How does a small protein cover a long, oily stretch of helices while satisfying the charges around its rim? That was the problem posed by our target, a TetR family transcriptional regulator C-terminal domain-containing protein from Enterobacteriaceae.

The target sequence was: NPGRFKVLQNILESWQALVAACLSDALSSGEISSNMNNTQLAAIFWSGWEGAVMRSKLYCSTEPVYDFWSYFKTSVRYQSSQEATTDQ

The starting minibinder, 93 residues long, was: QGSLGFLKKLVEAIPLYLQAVVEILYSGLSDEIADKVVDKVEKNMKSFVREWDEAEDDEDKEEVADKYVRKITKIIVLIGDGGEEFDEEIEED

Predicted complex (target, then binder):
């Protein structure tokens, strides 16, 4: 059903935009920090969430999504490590 | 909300994503099961907001967010093809 596909596409795009705005605000306010900008961070969140959802459905388990959630929030909240790559 | 406002906002965004997931799977779900999914999501989000607001510190607020990510993920998992397992799990509360 082409009309249903378009509705789904709109909903998913709206969700991603909402997440991106949330992450942008959090980066600007200092709630989180990252070497990635808000667009990259939102894409990472989106791709990670979708991949984790697929695995959670495949294995009938909440752990893949929970593991992604835990990793993502930790990786962006305490990103205070300086550019460790500057010592190559 | 302190330093954890983004977590609350991310959890609050999940219902819109879940609507999209329901739409993908809807061809295999009866209207009755789809309505039960919507009702369960709404109840979970009301409980999330209440528990978040009642939590006394950031650690407790984060635990509430973690709890509800898992609860909502369970809804996503139980919406499998046909929705039959979802209906059984929901009725079992």

None of these binders was made or tested, so every structure and outcome was computed rather than measured.

The binder's first helix lay along the target's Trp15, Trp49 and Trp69, while its third helix ran beside it and reached the target's Glu63, Lys73 and Arg77. Each candidate came from the best design so far, which I'll call the parent sequence. Substitutions were always in the binder, and the partners I name for them belonged to the target.

We began with L25F+T73A. Leu25, on the first helix, had grazed the target's Lys57, and Thr73, on the third, had rested against Thr62 and Val65. The prediction was weaker binding than for the parent sequence. Ala73 kept both partners, Phe25 found no lasting one, and the binder's Phe6 lost its backbone hydrogen bond to the target's Glu31. The first helix may have shifted subtly, through either substitution.

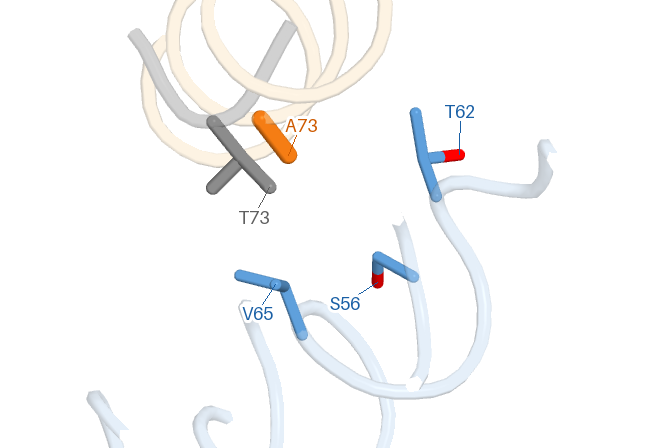
T73A is shown beside the target's Ser56, Thr62 and Val65, with the old side chain gray, the new one orange and target residues blue. Here and below, any dashes link polar atoms that lie close in one sampled model; some don't hold up in repeat predictions, and the text doesn't count them.

Next came Y26S+S47D. Tyr26 had leaned on the target's Arg4, while Ser47, on the second helix, had no regular partner. Following these substitutions, the complex was predicted to be more stable. Ser26 hydrogen-bonded to Arg4, Asp47 stayed out of contact, and the binder's Leu4 and Glu23 picked up the target's Arg77 and Leu8, respectively. A small polar group may have suited this charged edge, though neither change was isolated. Both were carried forward.

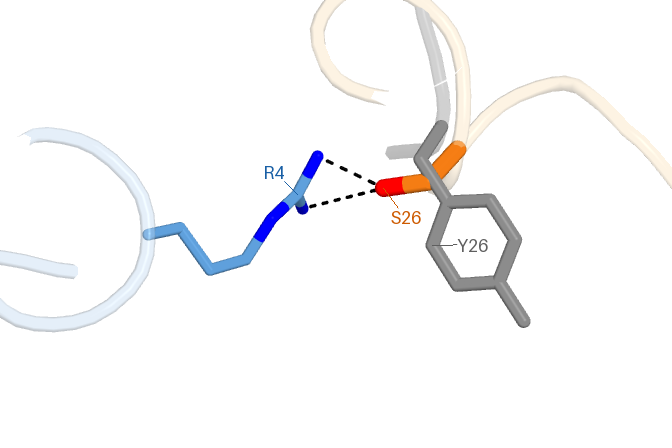
Y26S is shown beside the target's Arg4.

In Y17W+L25E+S26L+R70Y, Tyr17 had nestled among the target's Leu12, Trp15, Trp49, Glu50 and Val53. Leu25 had grazed Lys57, Ser26 had bonded to Arg4, and Arg70 had engaged Thr62, Glu63 and Tyr66. Benchmarked against the parent sequence, this candidate ranked far lower for predicted binding. Glu25 paired with Lys57, but Trp17 lost Leu12 and Glu50, Leu26 released Arg4, and Tyr70 merely touched Thr62. The lost polar interactions probably outweighed the new salt bridge.

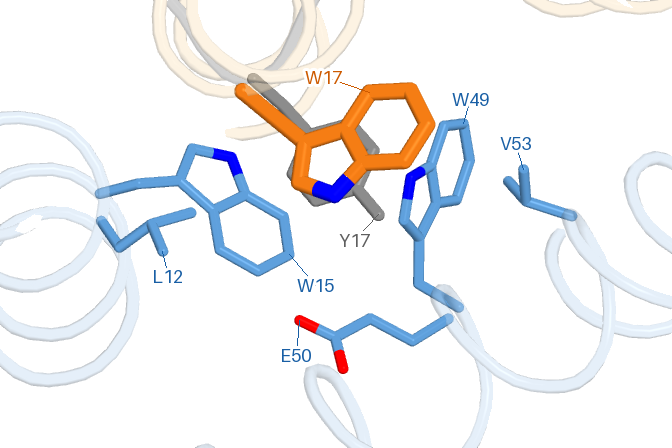
Y17W is shown among the target's Leu12, Trp15, Trp49, Glu50 and Val53.

Before K9L+A20S+E62L+D66K, Lys9 had touched the target's Cys22, and Ala20 its Ile11 and Leu12. Glu62 had paired with Lys73 and Arg77, and Asp66 with Lys73 while hydrogen-bonding to Trp69. With these changes, the binder was predicted to rank far below the parent sequence. It could not be placed reliably, plausibly because two acids facing a positive patch were gone and one had become a lysine.

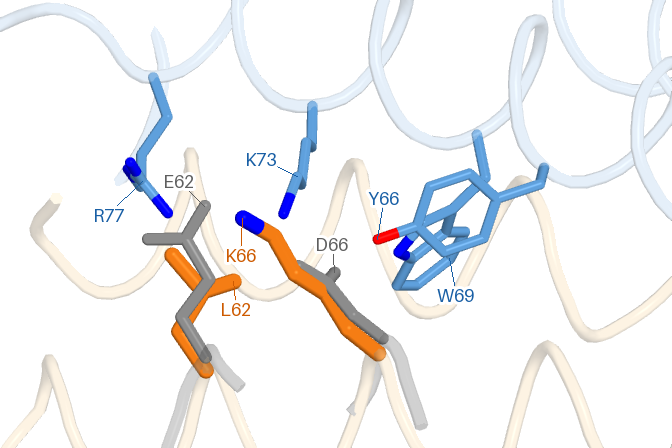
E62L+D66K is overlaid on the parent's pose near the target's Tyr66, Trp69, Lys73 and Arg77.

L4G+F6Y altered the binder's amino-terminal end. Leu4, in a loop, had touched the target's Arg77, and Phe6 had sat among Ala26, Glu31, Ile32, Val76 and Arg77. The computed verdict was much weaker binding. No dependable arrangement emerged, so contacts could not explain the drop.

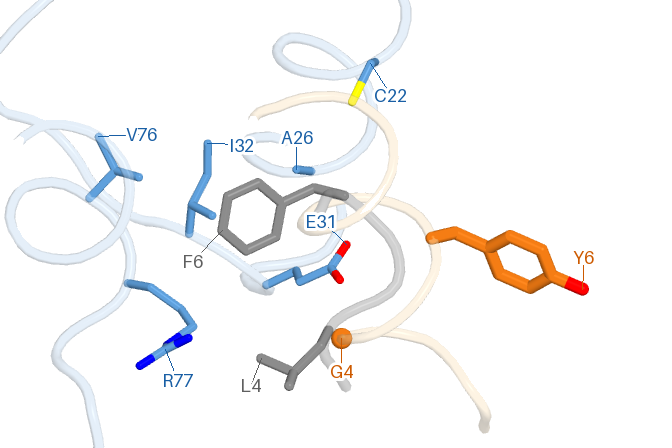
L4G+F6Y is overlaid on the parent's pose near the target's Ala26, Glu31, Ile32, Val76 and Arg77.

A20V+L25M+R70E+T73D replaced first-helix residues near the target's Ile11, Leu12 and Lys57, and two third-helix residues that shared Thr62. Afterwards, the modelled complex was far less stable. The binder sat differently, and of the new residues only Met25 held a contact, with the target's Phe5. Two acids near the target's Glu63 may have been repelled.

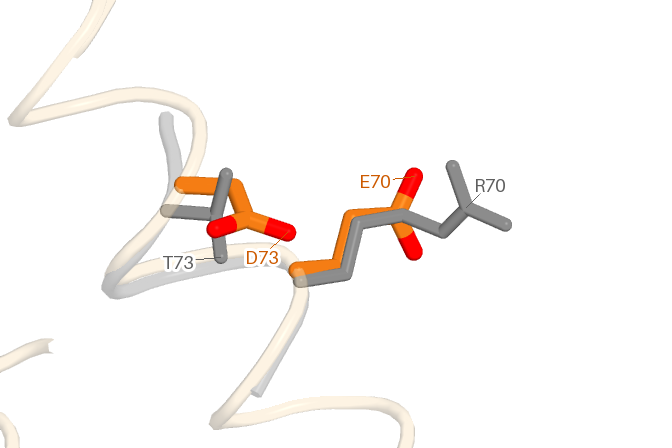
R70E+T73D is shown with the parent binder overlaid on the candidate's pose.

Then came F6Y+I14L+L25N+D81Q. Phe6 had occupied the patch around the target's Ile32, Ile14 had met Trp49, Leu25 had grazed Lys57, and Asp81 had lacked a partner. Against the parent sequence, this candidate ranked higher for predicted binding, and all four substitutions were kept. Tyr6 held the patch except for Arg77, Leu14 stayed on Trp49, Asn25 was free, and Gln81 reached Cys60, perhaps extending the third helix's grip. Tyrosine was thus acceptable here, which cast suspicion on L4G in the earlier pair.

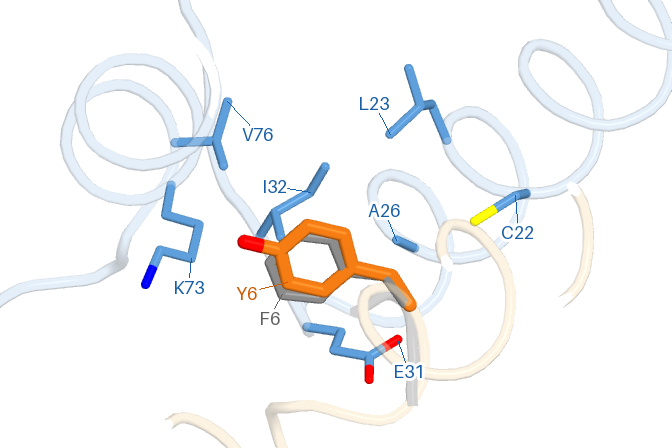
F6Y is shown with target residues including Ala26, Glu31, Ile32 and Val76.

In L4H+A65Q+R70A+K74H, Leu4's backbone had bonded to the target's Glu31, Ala65 and Lys74 had skimmed Trp69 and Thr62, and Arg70 had held Thr62, Glu63 and Tyr66. With these substitutions, the binder was expected to rank below the parent sequence. His4 kept the backbone bond, Gln65 had no partner, and Ala70 and His74 only brushed Thr62. Losing the arginine's salt bridge and hydrogen bond seemed the likeliest cost.

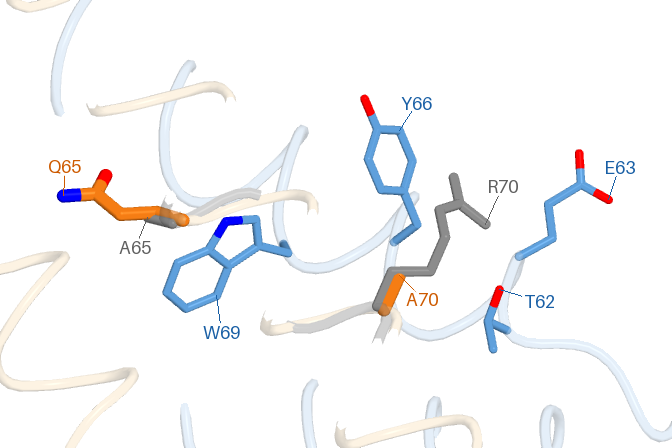
A65Q+R70A is shown beside the target's Thr62, Glu63, Tyr66 and Trp69.

V69G+I76F+V77I+Q81E ran along the third helix. Val69 had touched the target's Trp49 and Trp69, Ile76 its Lys57, Val77 its Ser56 and Cys60, and Gln81 also Cys60. Predicted binding weakened greatly. The binder shifted, and all four positions lost contact. Glycine may have left a hole beside the tryptophans, while the larger side chains may have crowded the surface.

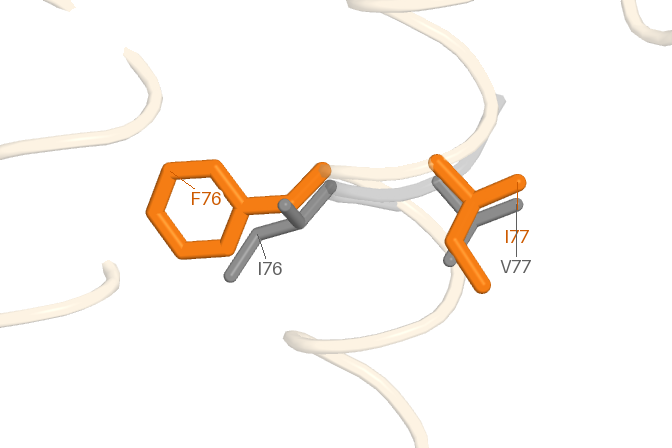
I76F+V77I is shown with the parent binder overlaid on the candidate's pose.

Before L7R+L10H+Y17V+E62D, Leu7 had lain on the target's Trp69 and Lys73, and Leu10 on Val19, Cys22, Phe45 and Trp69. Tyr17 by now hydrogen-bonded to Glu50, and Glu62 bridged Lys73 and Arg77. Following the substitutions, the computed complex was far less stable, with no trustworthy placement. Putting polar groups on an oily surface and shortening two contacting side chains could each have contributed.

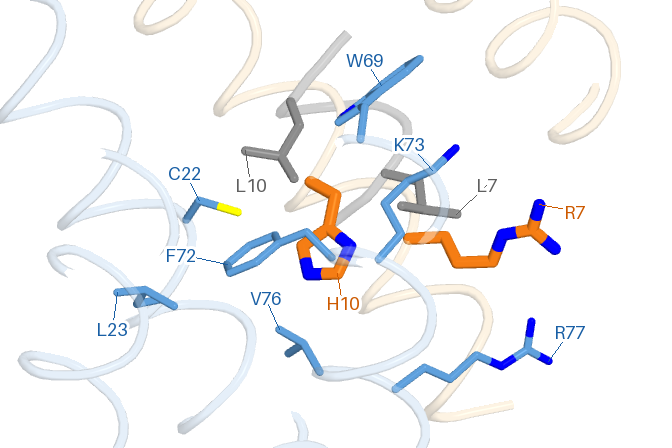
L7R+L10H is shown with target residues including Cys22, Trp69, Phe72 and Lys73.

Y17W+V21H changed the tyrosine beside the target's Trp15 and Trp49, and a valine without a steady partner. Compared with the parent sequence, it ranked lower for predicted binding. His21 gained a hydrogen bond to Lys57, and Trp17 kept one to Glu50 but lost Leu12. The larger ring may have fitted less well.

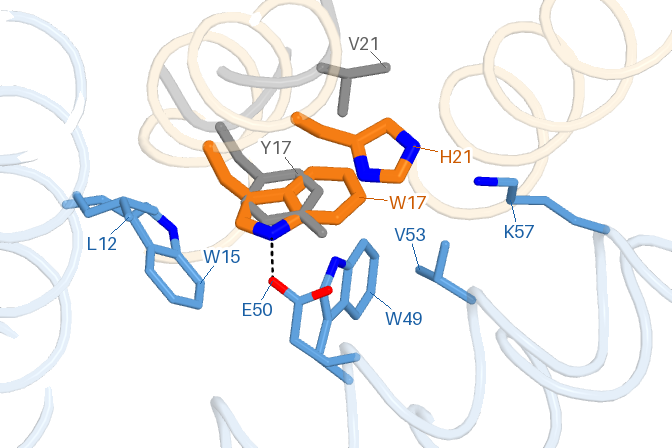
Y17W+V21H is shown with the target's Leu12, Trp15, Trp49, Glu50, Val53 and Lys57.

In S26E+V69N, Ser26 by this point only brushed the target's Arg4, while Val69 lay against Trp49 and Trp69. With this pair, the binder was predicted to fall far below the parent sequence. It adopted another pose, with Glu26 skimming Cys60 and Asn69 unengaged. An amide probably made a poor replacement for hydrocarbon against two tryptophans, although S26E could have contributed.

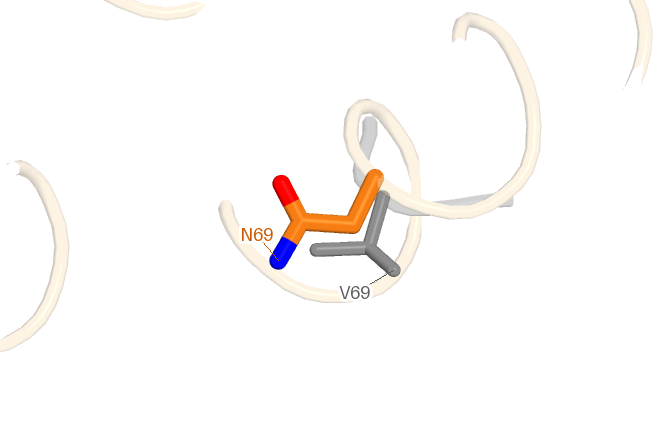
V69N is shown with the parent binder overlaid on the candidate's pose.

Y17W+T73A involved the same tyrosine pocket and the threonine on the target's Thr62 and Val65. The computed call was weaker binding. Ala73 retained its partners, but Trp17 again lost Leu12, and the binder's Leu16 lost the target's Leu18. Both losses had also accompanied Y17W+V21H, suggesting that tryptophan disturbed the first helix's fit.

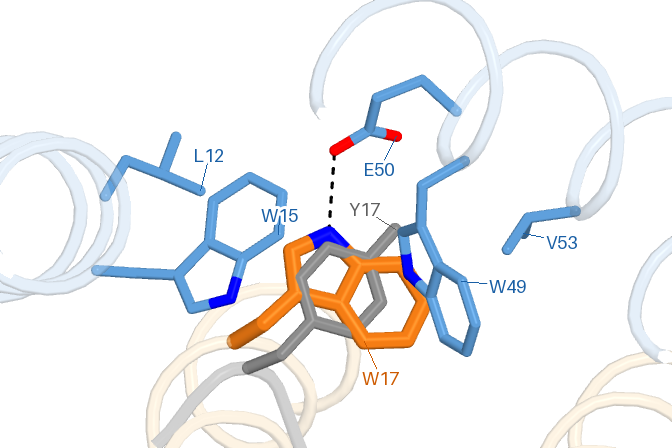
Y17W is shown among the target's Leu12, Trp15, Trp49, Glu50 and Val53.

Before L14F+Q19D+A20V+E62Y, Leu14, Gln19 and Ala20 had touched the target's Trp49, Ile11 and Leu12, respectively, and Glu62 had paired with Lys73 and Arg77. After the changes, the modelled complex was far less stable and its geometry uncertain. Added bulk and the removal of Glu62's charge were both plausible causes.

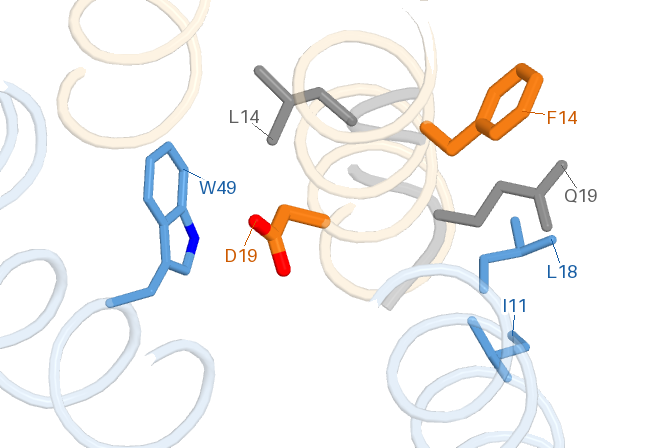
L14F+Q19D is overlaid on the parent's pose near the target's Ile11, Leu18 and Trp49.

A13I+Y17W changed residues one turn apart: Ala13, against the target's Leu18, and Tyr17, against Trp15 and its neighbours. Benchmarked against the parent sequence, the candidate ranked far lower for predicted binding and had no reliable pose. Since the other pairs containing Y17W had fallen less, isoleucine probably added crowding.

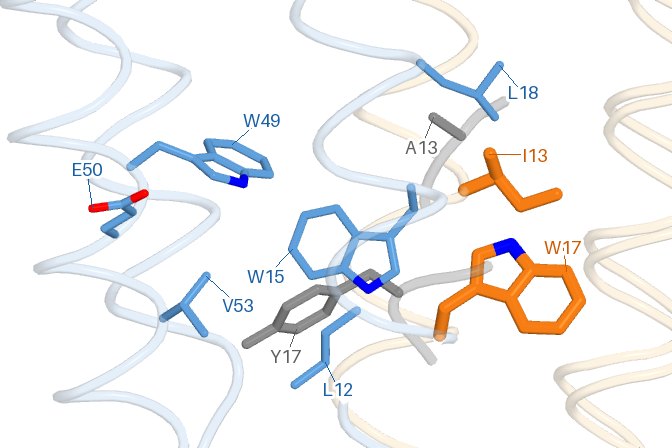
A13I+Y17W is shown with target residues including Trp15, Leu18 and Trp49.

In G5N+A20Y+A65Y+K74D, Gly5's backbone had bonded to the target's Glu31, Ala20 had met Leu12, and Ala65 and Lys74 had skimmed Trp69 and Thr62. With these changes, the binder was expected to rank far below the parent sequence. It shifted, Tyr20 met Leu8, and the other three lost contact. Salt bridges from the binder's Glu62 to Lys73 and Arg70 to Glu63 also broke, perhaps because the tyrosines wedged the surfaces apart.

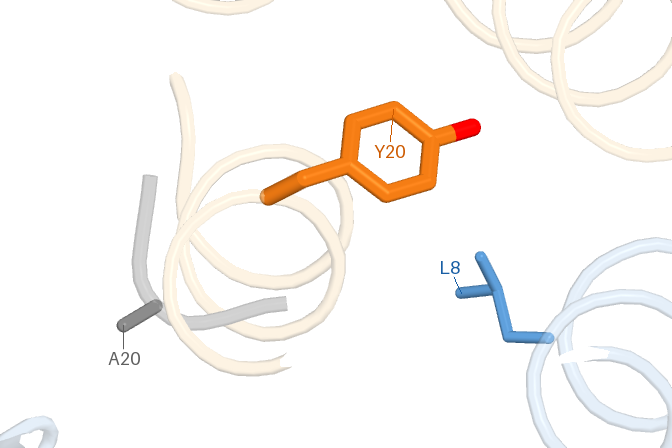
A20Y is shown near the target's Leu8, with the parent binder overlaid on the candidate's pose.

Y6H+L16V+Y17I+V69L involved Tyr6 by the target's Ile32, Leu16 across Ile11, Ser14, Trp15 and Leu18, and Tyr17 and Val69 around Trp49. Predicted binding was much weaker. In a different pose, His6 touched Cys22, Ile17 kept only Trp15, and the others were unengaged. Hydrophobicity without the matching shape apparently did not suffice.

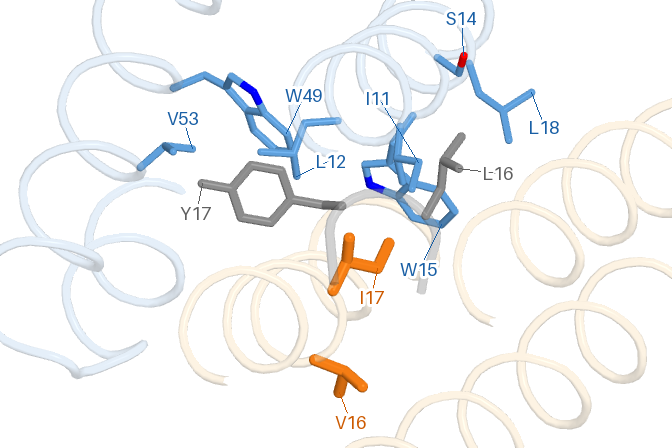
L16V+Y17I is shown with target residues including Ile11, Trp15, Leu18 and Trp49.

In K9R+V21H, Lys9 had rested on the target's Cys22, and Val21 had been free. Following these substitutions, the complex was predicted to be about equally stable, and the parent sequence stayed. Arg9 added a salt bridge to Glu31 and His21 touched Lys57, but the binder's Tyr6 lost its backbone bond to Glu31, possibly cancelling the gains.

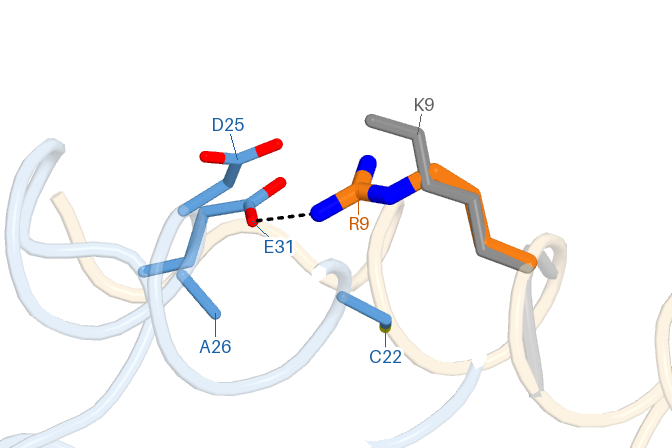
K9R is shown beside the target's Cys22, Asp25, Ala26 and Glu31.

The best design overall therefore carried F6Y+I14L+L25N+Y26S+S47D+D81Q. It ranked above the start for predicted binding, with a confidently modelled interface.

Its sequence was: QGSLGYLKKLVEALPLYLQAVVEINSSGLSDEIADKVVDKVEKNMKDFVREWDEAEDDEDKEEVADKYVRKITKIIVLIGQGGEEFDEEIEED

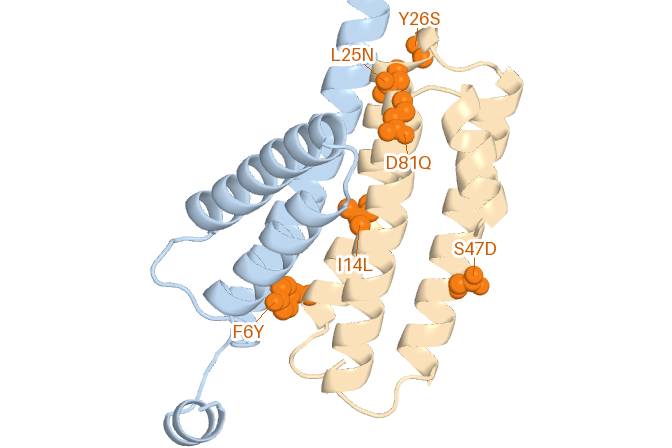
The whole final complex is shown with the target pale blue, the binder pale orange and side chains that differ from the start as orange spheres.

So what did this target want? On the binder's first helix, the predictions favored phenylalanine or tyrosine at 6, aliphatic side chains at 7, 10, 14 and 16, alanines at 13 and 20, and tyrosine at 17. On the third, they favored valine at 69 against the target's tryptophans, threonine at 73, aliphatic residues at 76 and 77, acids at 62 and 66 facing the target's Lys73, and arginine at 70 facing its Glu63. Polar residues at 25, 26 and 81 accompanied the gains at the edges.

Because substitutions always came in groups, these preferences remained inferences. The predictions disfavored candidates that enlarged the close-fitting alanines, replaced the binder's Tyr17, put polar groups on the oily centre, or removed the charges that matched the rim.